User: The target is the ParE toxin of the bacterial type II toxin-antitoxin system parDE.

Target sequence: MHYKILLTKSFEKDFDNALSYITTKLLNRIAARNLLQKTRETINILSDSPSAFPVYHGSSNIKFEYHYILVGNYIIFYRIAEEEKTVYIACFLYSGQNIEKII

Starting minibinder: MIPSTALSLAAVLYYIIEDYSSPKVKKVAKKFFKKLKKALDEGDTSSIFWVIFDVFSDDDLWKAMLKMTPESLEKYFKKYEKKKKE

This is the structural model for those sequences.
């Protein structure tokens, strides 16, 4: 089964911030490439296997069931809109953040 | 709002198109630069990120990027901004 992948505005902002930090503060092009490659590979899995990653049980959001994926020091949260056959990539958070306050 | 990594990518691709030695790699860079420009013109930020993913997955473009210095990136960033205003 094939799902459409949608990058939300929140994810786009988060991911741009992470890449900018790695390239401008850490000055590490290799780490930036690794993050990009791993993130792409992970998101590509979701188009055929949206339930491949575990459900996040700490979510305060009753409306949506979020799944999570660990990518280096970051966490991708996503949700499945089954009626639309669409995976929404919701955010891209540094693992040191207060996840419960955000999700 | 334009992602900051999109502007950096535009400068990188402009460097490759202008000064890289391999015509094959320059052709690939032109293809991605065209896609990036279209996405920027339309305000299609999702397409911008898919271009970023694709460029960083290309081994030839990656090798070309590794030859850039911080000074050359700043030079081509300024060149790109000047050309865009024309």
């Amino acid at each position: 089964m094939h799902y459409k992948i949608l990058l939300t505005k929140s994810f786009e902002k988060d991911f741009d911030n992470a890449l900018s930090y790695i390239t401008t503060k850490l000055l590490n092009r290799i780490a930036a490439r690794n993050l990009l490659q791993k993130t792409r590979e992970t998101i590509n899995i979701l188009s055929d296997s949206p339930s491949a990653f575990p459900v996040y049980h700490g979510s305060s959001n009753i409306k949506f069931e979020y799944h999570y994926i660990l990518v280096g020091n970051y966490i991708i949260f996503y949700r499945i809109a089954e009626e639309e056959k669409t995976v929404y990539i919701a955010c891209f958070l540094y693992s040191g953040q207060n996840i419960e306050k955000i999700i | 709002m334009i992602p900051s990594t999109a502007l950096s990518l535009a400068a990188v691709l402009y460097y490759i198109i202008e000064d890289y030695s391999s015509p094959k790699v320059k052709k690939v860079a032109k293809k991605f630069f065209k896609k990036l420009k279209k996405a920027l013109d339309e305000g299609d930020t999702s397409s911008i990120f898919w271009v970023i993913f694709d460029v960083f997955s290309d081994d030839d473009l990656w090798k070309a990027m590794l030859k850039m210095t911080p000074e050359s990136l700043e030079k081509y960033f300024k060149k790109y901004e000047k050309k865009k205003k024309e």

All structures and effects on binding discussed here are computed, not measured.

What does S57T do in the binder's third helix?

Reply: It is predicted to impair binding. Binder S57 only grazes target R33 and Q37. Threonine settles against Q37, but the binder's neighbouring F56 stops packing against R33. The extra methyl group may disturb the local fit.

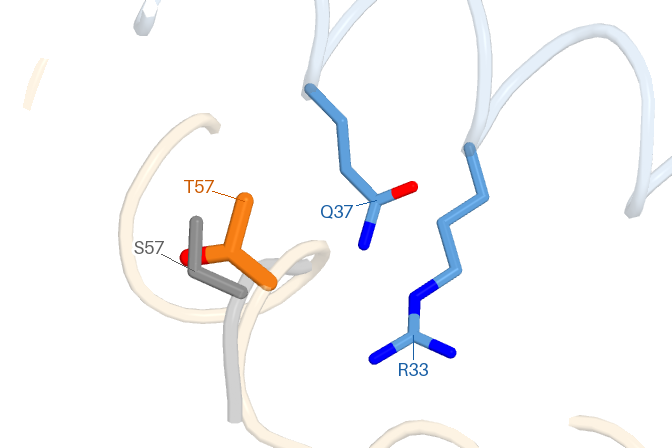
S57T beside target R33 and Q37, with the old side chain gray, the new one orange and target residues blue. Here and below, any dashes link polar atoms that lie close in one sampled model; only those that persist from model to model count as bonds in the text.

User: What about D59K, in the fourth helix?

Reply: Predicted binding is reduced. Binder D59 forms a salt bridge with target R33, whereas lysine finds no lasting partner. A new contact between binder L73 and target L26 does not compensate. An acidic side chain probably suits this spot because it faces a positive charge.

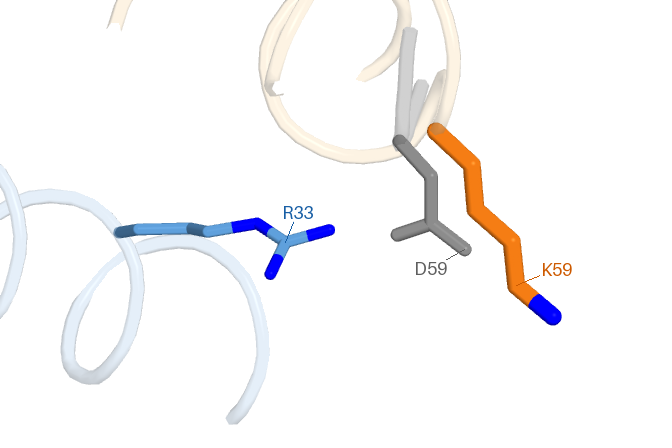
D59K with target R33.

User: And D59Y?

Reply: This variant is predicted to bind far more weakly. Tyrosine cannot reproduce the salt bridge to target R33, and the binder can no longer be placed reliably. Lysine lacks that bridge too and costs less, so the bulky ring may be an added problem.

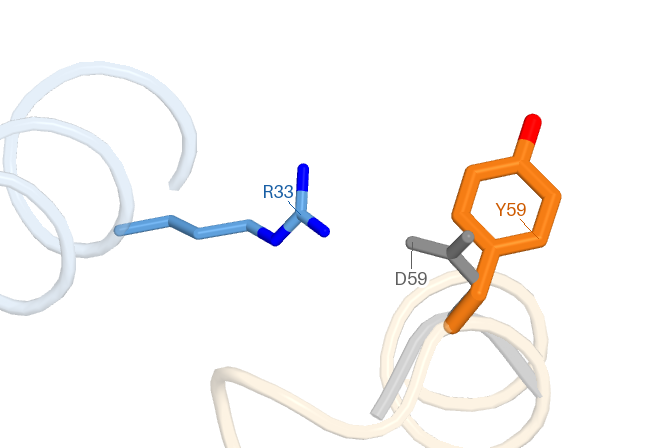
D59Y with target R33.

User: How does D54Q fare, in the third helix?

Reply: It is expected to reduce affinity sharply. Binder D54 pairs with target R40 in a salt bridge, which neutral glutamine cannot form. The lost charge or the longer side chain could be responsible, but the modelled complex is too uncertain to tell.

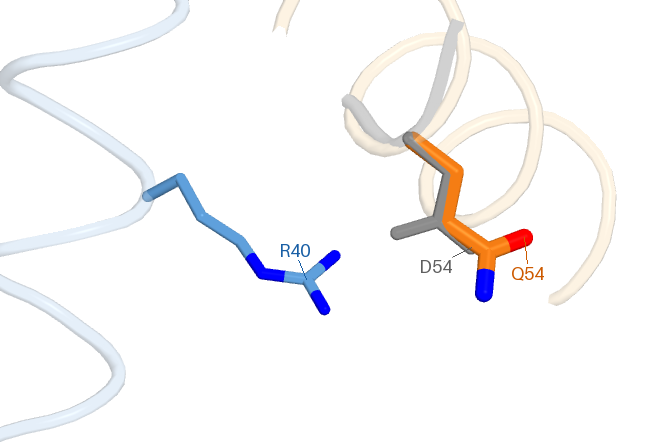
D54Q near target R40, with the variant overlaid on the earlier design's pose.

User: What happens with S46K/D59P?

Reply: The pair is predicted to destabilize the complex severely. Binder S46 hydrogen-bonds to target E12 through both side chain and backbone, and D59 pairs with target R33. No dependable binding mode emerges for the variant. Proline removes that charge pair and may strain the fourth helix, but its effect cannot be separated from the lysine's.

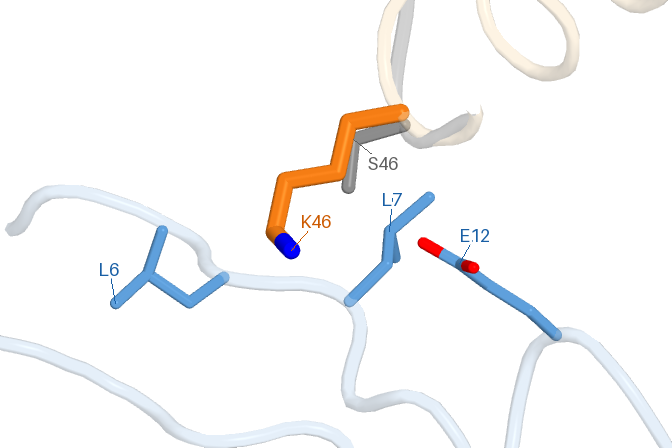
S46K with target L6, L7 and E12.

User: What does W50Y do in the third helix?

Reply: It is predicted to improve binding, and the variant becomes the running best. Binder W50 rests against target L7, while tyrosine touches both L7 and R40. Binder F53 also gains a contact with target I43, so the smaller ring may let the helix sit more snugly. The salt bridge from binder D54 to target R40 disappears, which suggests that its loss alone does not explain the D54Q result.

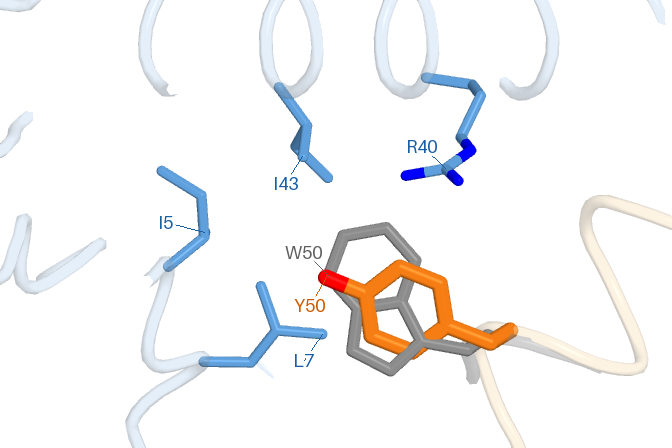
W50Y among target I5, L7, R40 and I43.

User: With Y50 in place, what about S46N?

Reply: Predicted binding is essentially unchanged, so the running best keeps serine. Asparagine preserves the hydrogen bonds to target E12 and also reaches target L7, lying against it and hydrogen-bonding to its backbone in a strand. Binder F49 gains contact with L7 while Y50 loses it. More contacts do not necessarily mean a better design.

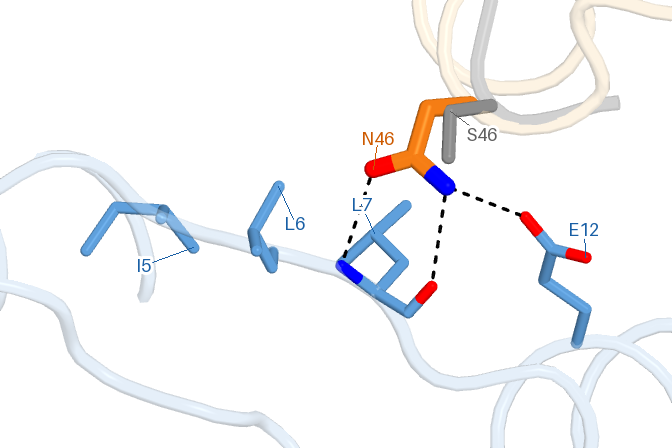
S46N with target I5, L6, L7 and E12.

User: And F53L, further along that helix?

Reply: Predicted binding is greatly reduced. Binder F53 nestles among target F15, L36, T39, R40 and I43, a largely hydrophobic patch. With leucine, the position of the binder becomes uncertain. Leucine is hydrophobic too, but probably lacks the size and flat face to fill this site.

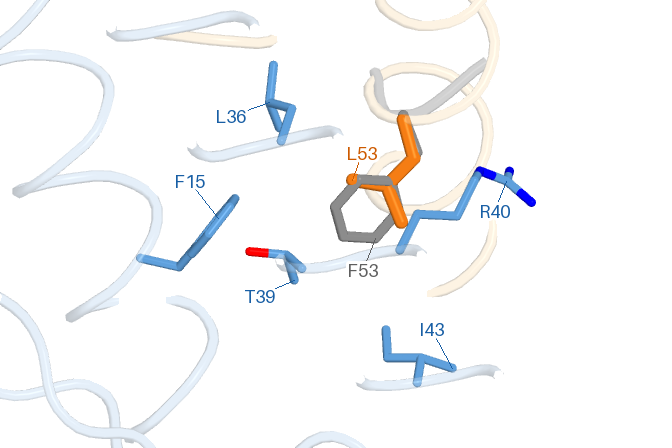
F53L among target F15, L36, T39, R40 and I43.

User: What about I52F, next door?

Reply: It is predicted to impair binding severely. Isoleucine and phenylalanine both lie against target L36, so the contacts do not explain the drop. The larger ring may crowd the interface or the binder's own core.

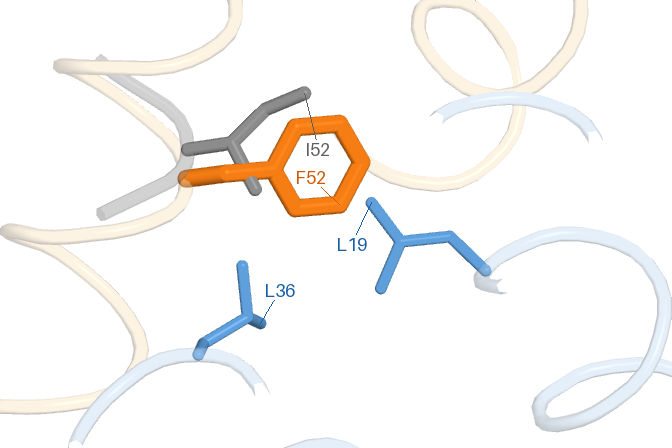
I52F with target L19 and L36.

User: How does S46A/D58Q turn out?

Reply: The variant is predicted to bind much more weakly. Alanine at binder position 46 keeps the backbone hydrogen bond to target E12 but loses the one from the side chain. In the binder's loop, D58 and Q58 alike only brush target R33. The missing hydroxyl is a plausible cause, as is the loss of negative charge near R33, and neither mutation is tested alone.

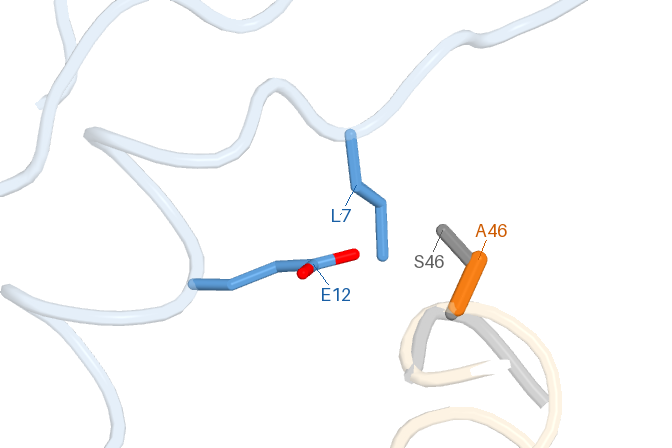
S46A with target L7 and E12.

User: What about S46N/F56Y?

Reply: This pair is expected to enhance affinity, and it joins Y50 in the running best. Binder N46 again adds contacts with target L7, and F49 again touches L7 in place of Y50. Like F56, binder Y56 lies against target R33 and L36 and makes a backbone hydrogen bond to R33. Elsewhere, binder T5 gains a hydrogen bond to target S20. Since S46N alone is neutral, the gain probably comes from F56Y or the combination, although the new hydroxyl has no evident partner.

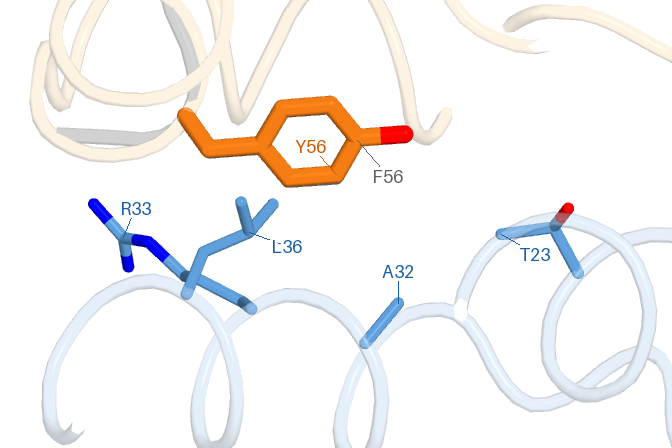
F56Y with target T23, A32, R33 and L36.

User: What does Y56L do from there?

Reply: It is predicted to destabilize the complex greatly. The ring of binder Y56 covers target R33 and L36, and with leucine no trustworthy arrangement is found. Both phenylalanine and tyrosine fit here, which suggests that a broad aromatic face is needed against the arginine and its hydrophobic neighbour.

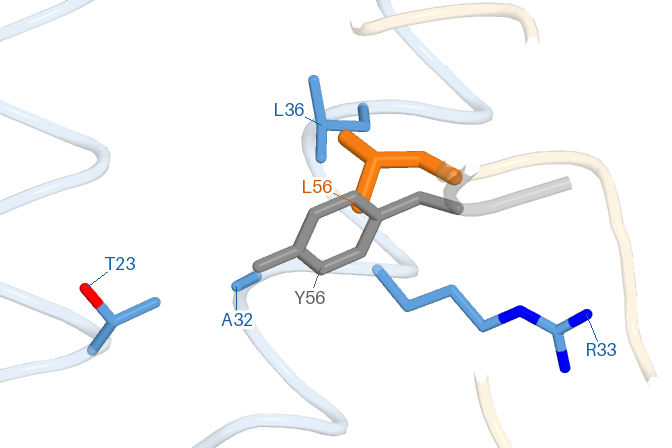
Y56L near target T23, A32, R33 and L36, with the variant overlaid on the earlier design's pose.

User: And F49N, in the same helix?

Reply: Predicted binding falls steeply. Binder F49 spans target L7, E12, F15 and D16, while the asparagine variant cannot be positioned with confidence. A small polar side chain probably leaves the nonpolar surface of L7 and F15 poorly covered.

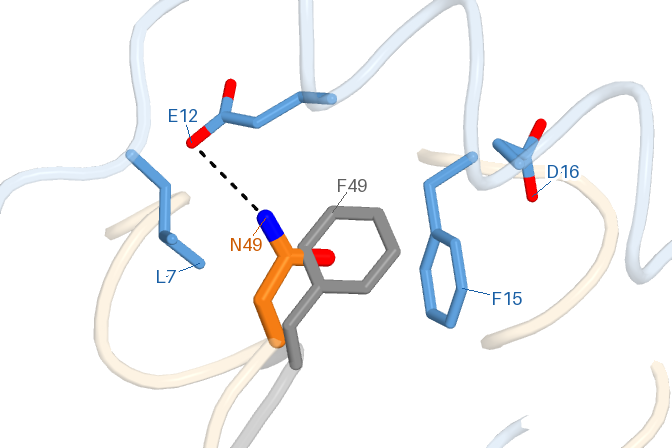
F49N with target L7, E12, F15 and D16.

User: How about F49Y?

Reply: It is predicted to bind more weakly than the running best. Tyrosine retains contact with target L7, E12 and F15 and adds a hydrogen bond to the backbone of E12. However, it no longer touches target D16, and binder T5 loses its hydrogen bond to target S20. Accommodating the hydroxyl may shift the ring from its preferred position.

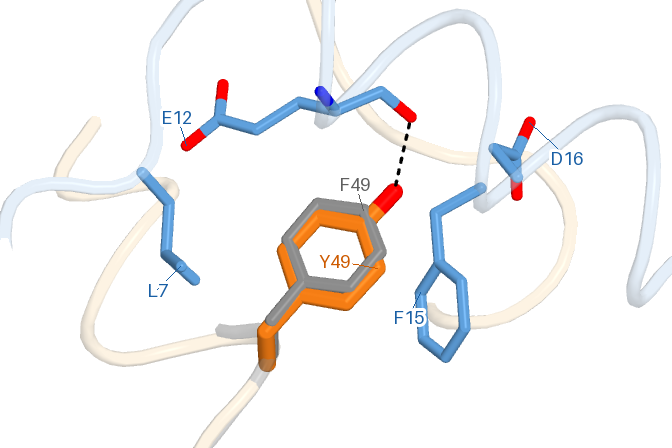
F49Y with target L7, E12, F15 and D16.

User: What does P3D do, in the loop before the first helix?

Reply: It is expected to reduce affinity drastically. Binder P3 leans on target D16, and with aspartate the model offers no reliable complex. The new negative charge probably repels D16. Losing proline's rigidity may also loosen binder S4 and T5, which hydrogen-bond to that same residue.

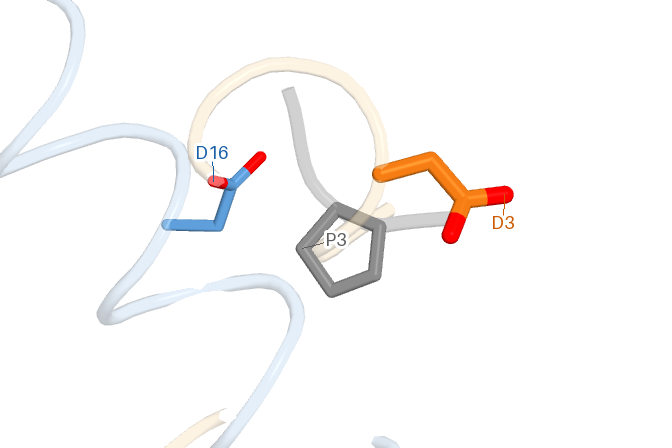
P3D with target D16.

User: And N46Q?

Reply: Predicted binding stays about the same, and the running best keeps asparagine. The longer glutamine hydrogen-bonds to the backbone of target I5 as well as L7, but gives up the side-chain bond to target E12, keeping the backbone one. Binder F49 also loses touch with L7. These gains and losses appear to cancel.

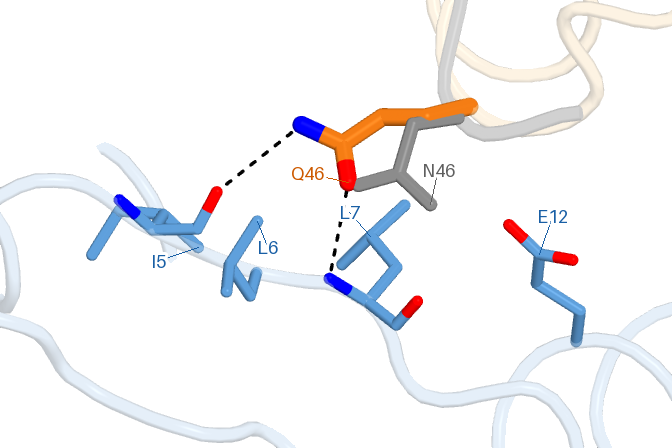
N46Q with target I5, L6, L7 and E12.

User: What happens with F49V?

Reply: Valine is predicted to impair binding severely. It touches target L7 and F15 but loses the ring's contacts with E12 and D16. Binder T45 gains packing against target L7 and E12, and N46 bonds to the backbone of target I5, while binder P3 and S4 lose their hold on D16. The binder seems to shift around the smaller side chain, so hydrophobicity alone is probably not enough here.

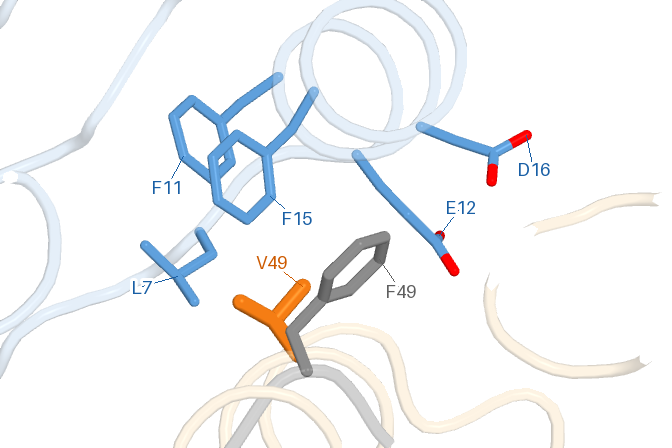
F49V with target L7, F11, E12, F15 and D16.

User: What about W62F, in the fourth helix?

Reply: This variant is predicted to bind more tightly and becomes the running best. Phenylalanine contacts target R29, I30 and R33, just as tryptophan does. Around it, binder Y56 gains contact with target A32, S57 makes a backbone hydrogen bond to R33, and M65 settles against R29, although M68 loses its backbone hydrogen bond to R29. The smaller ring may let its neighbours approach the target more closely.

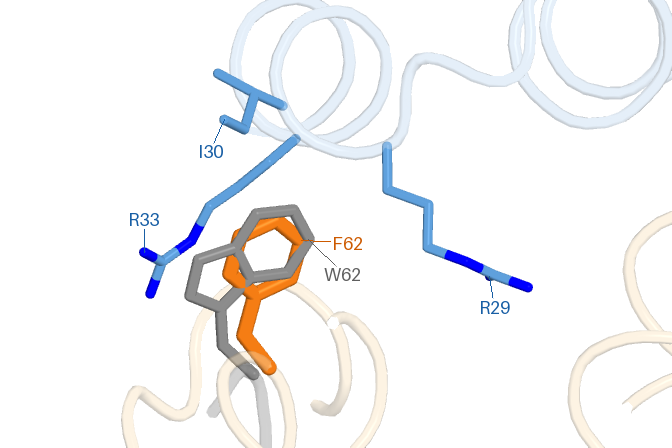
W62F with target R29, I30 and R33.

User: Which design is best overall?

Reply: It is the one carrying S46N/W50Y/F56Y/W62F, which is predicted to bind far more tightly than the starting design, with a confidently modelled interface.

Its sequence: MIPSTALSLAAVLYYIIEDYSSPKVKKVAKKFFKKLKKALDEGDTNSIFYVIFDVYSDDDLFKAMLKMTPESLEKYFKKYEKKKKE

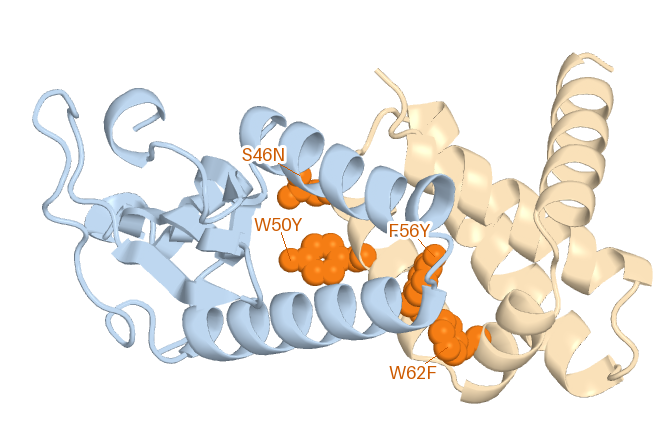
The whole final complex, with the target pale blue, the binder pale orange and the side chains that differ from the start as orange spheres.

User: What does this target want from a binder?

Reply: The predictions favor a row of aromatic rings along the binder's third helix. Phenylalanine suits position 49, against target L7 and F15, and position 53, among target F15, L36 and I43. Tyrosine suits position 56, over target R33 and L36. Smaller nonaromatic replacements fare badly at all three. Bigger is not always better, however: tyrosine at 50 and phenylalanine at 62 each outperform tryptophan, and isoleucine is preferred to phenylalanine at 52.

Around this core, the predictions favor polar groups matched to the target. Binder position 46 accepts serine, asparagine or glutamine, which hydrogen-bond to target E12 or the nearby strand. Aspartate is preferred at 59, opposite target R33, and over glutamine at 54, even though the salt bridge from 54 does not persist. Binder P3, S4 and T5 gather around target D16. The changes to avoid include an acidic residue at 3, a basic or bulky one at 59, an added hydroxyl at 49 and threonine at 57.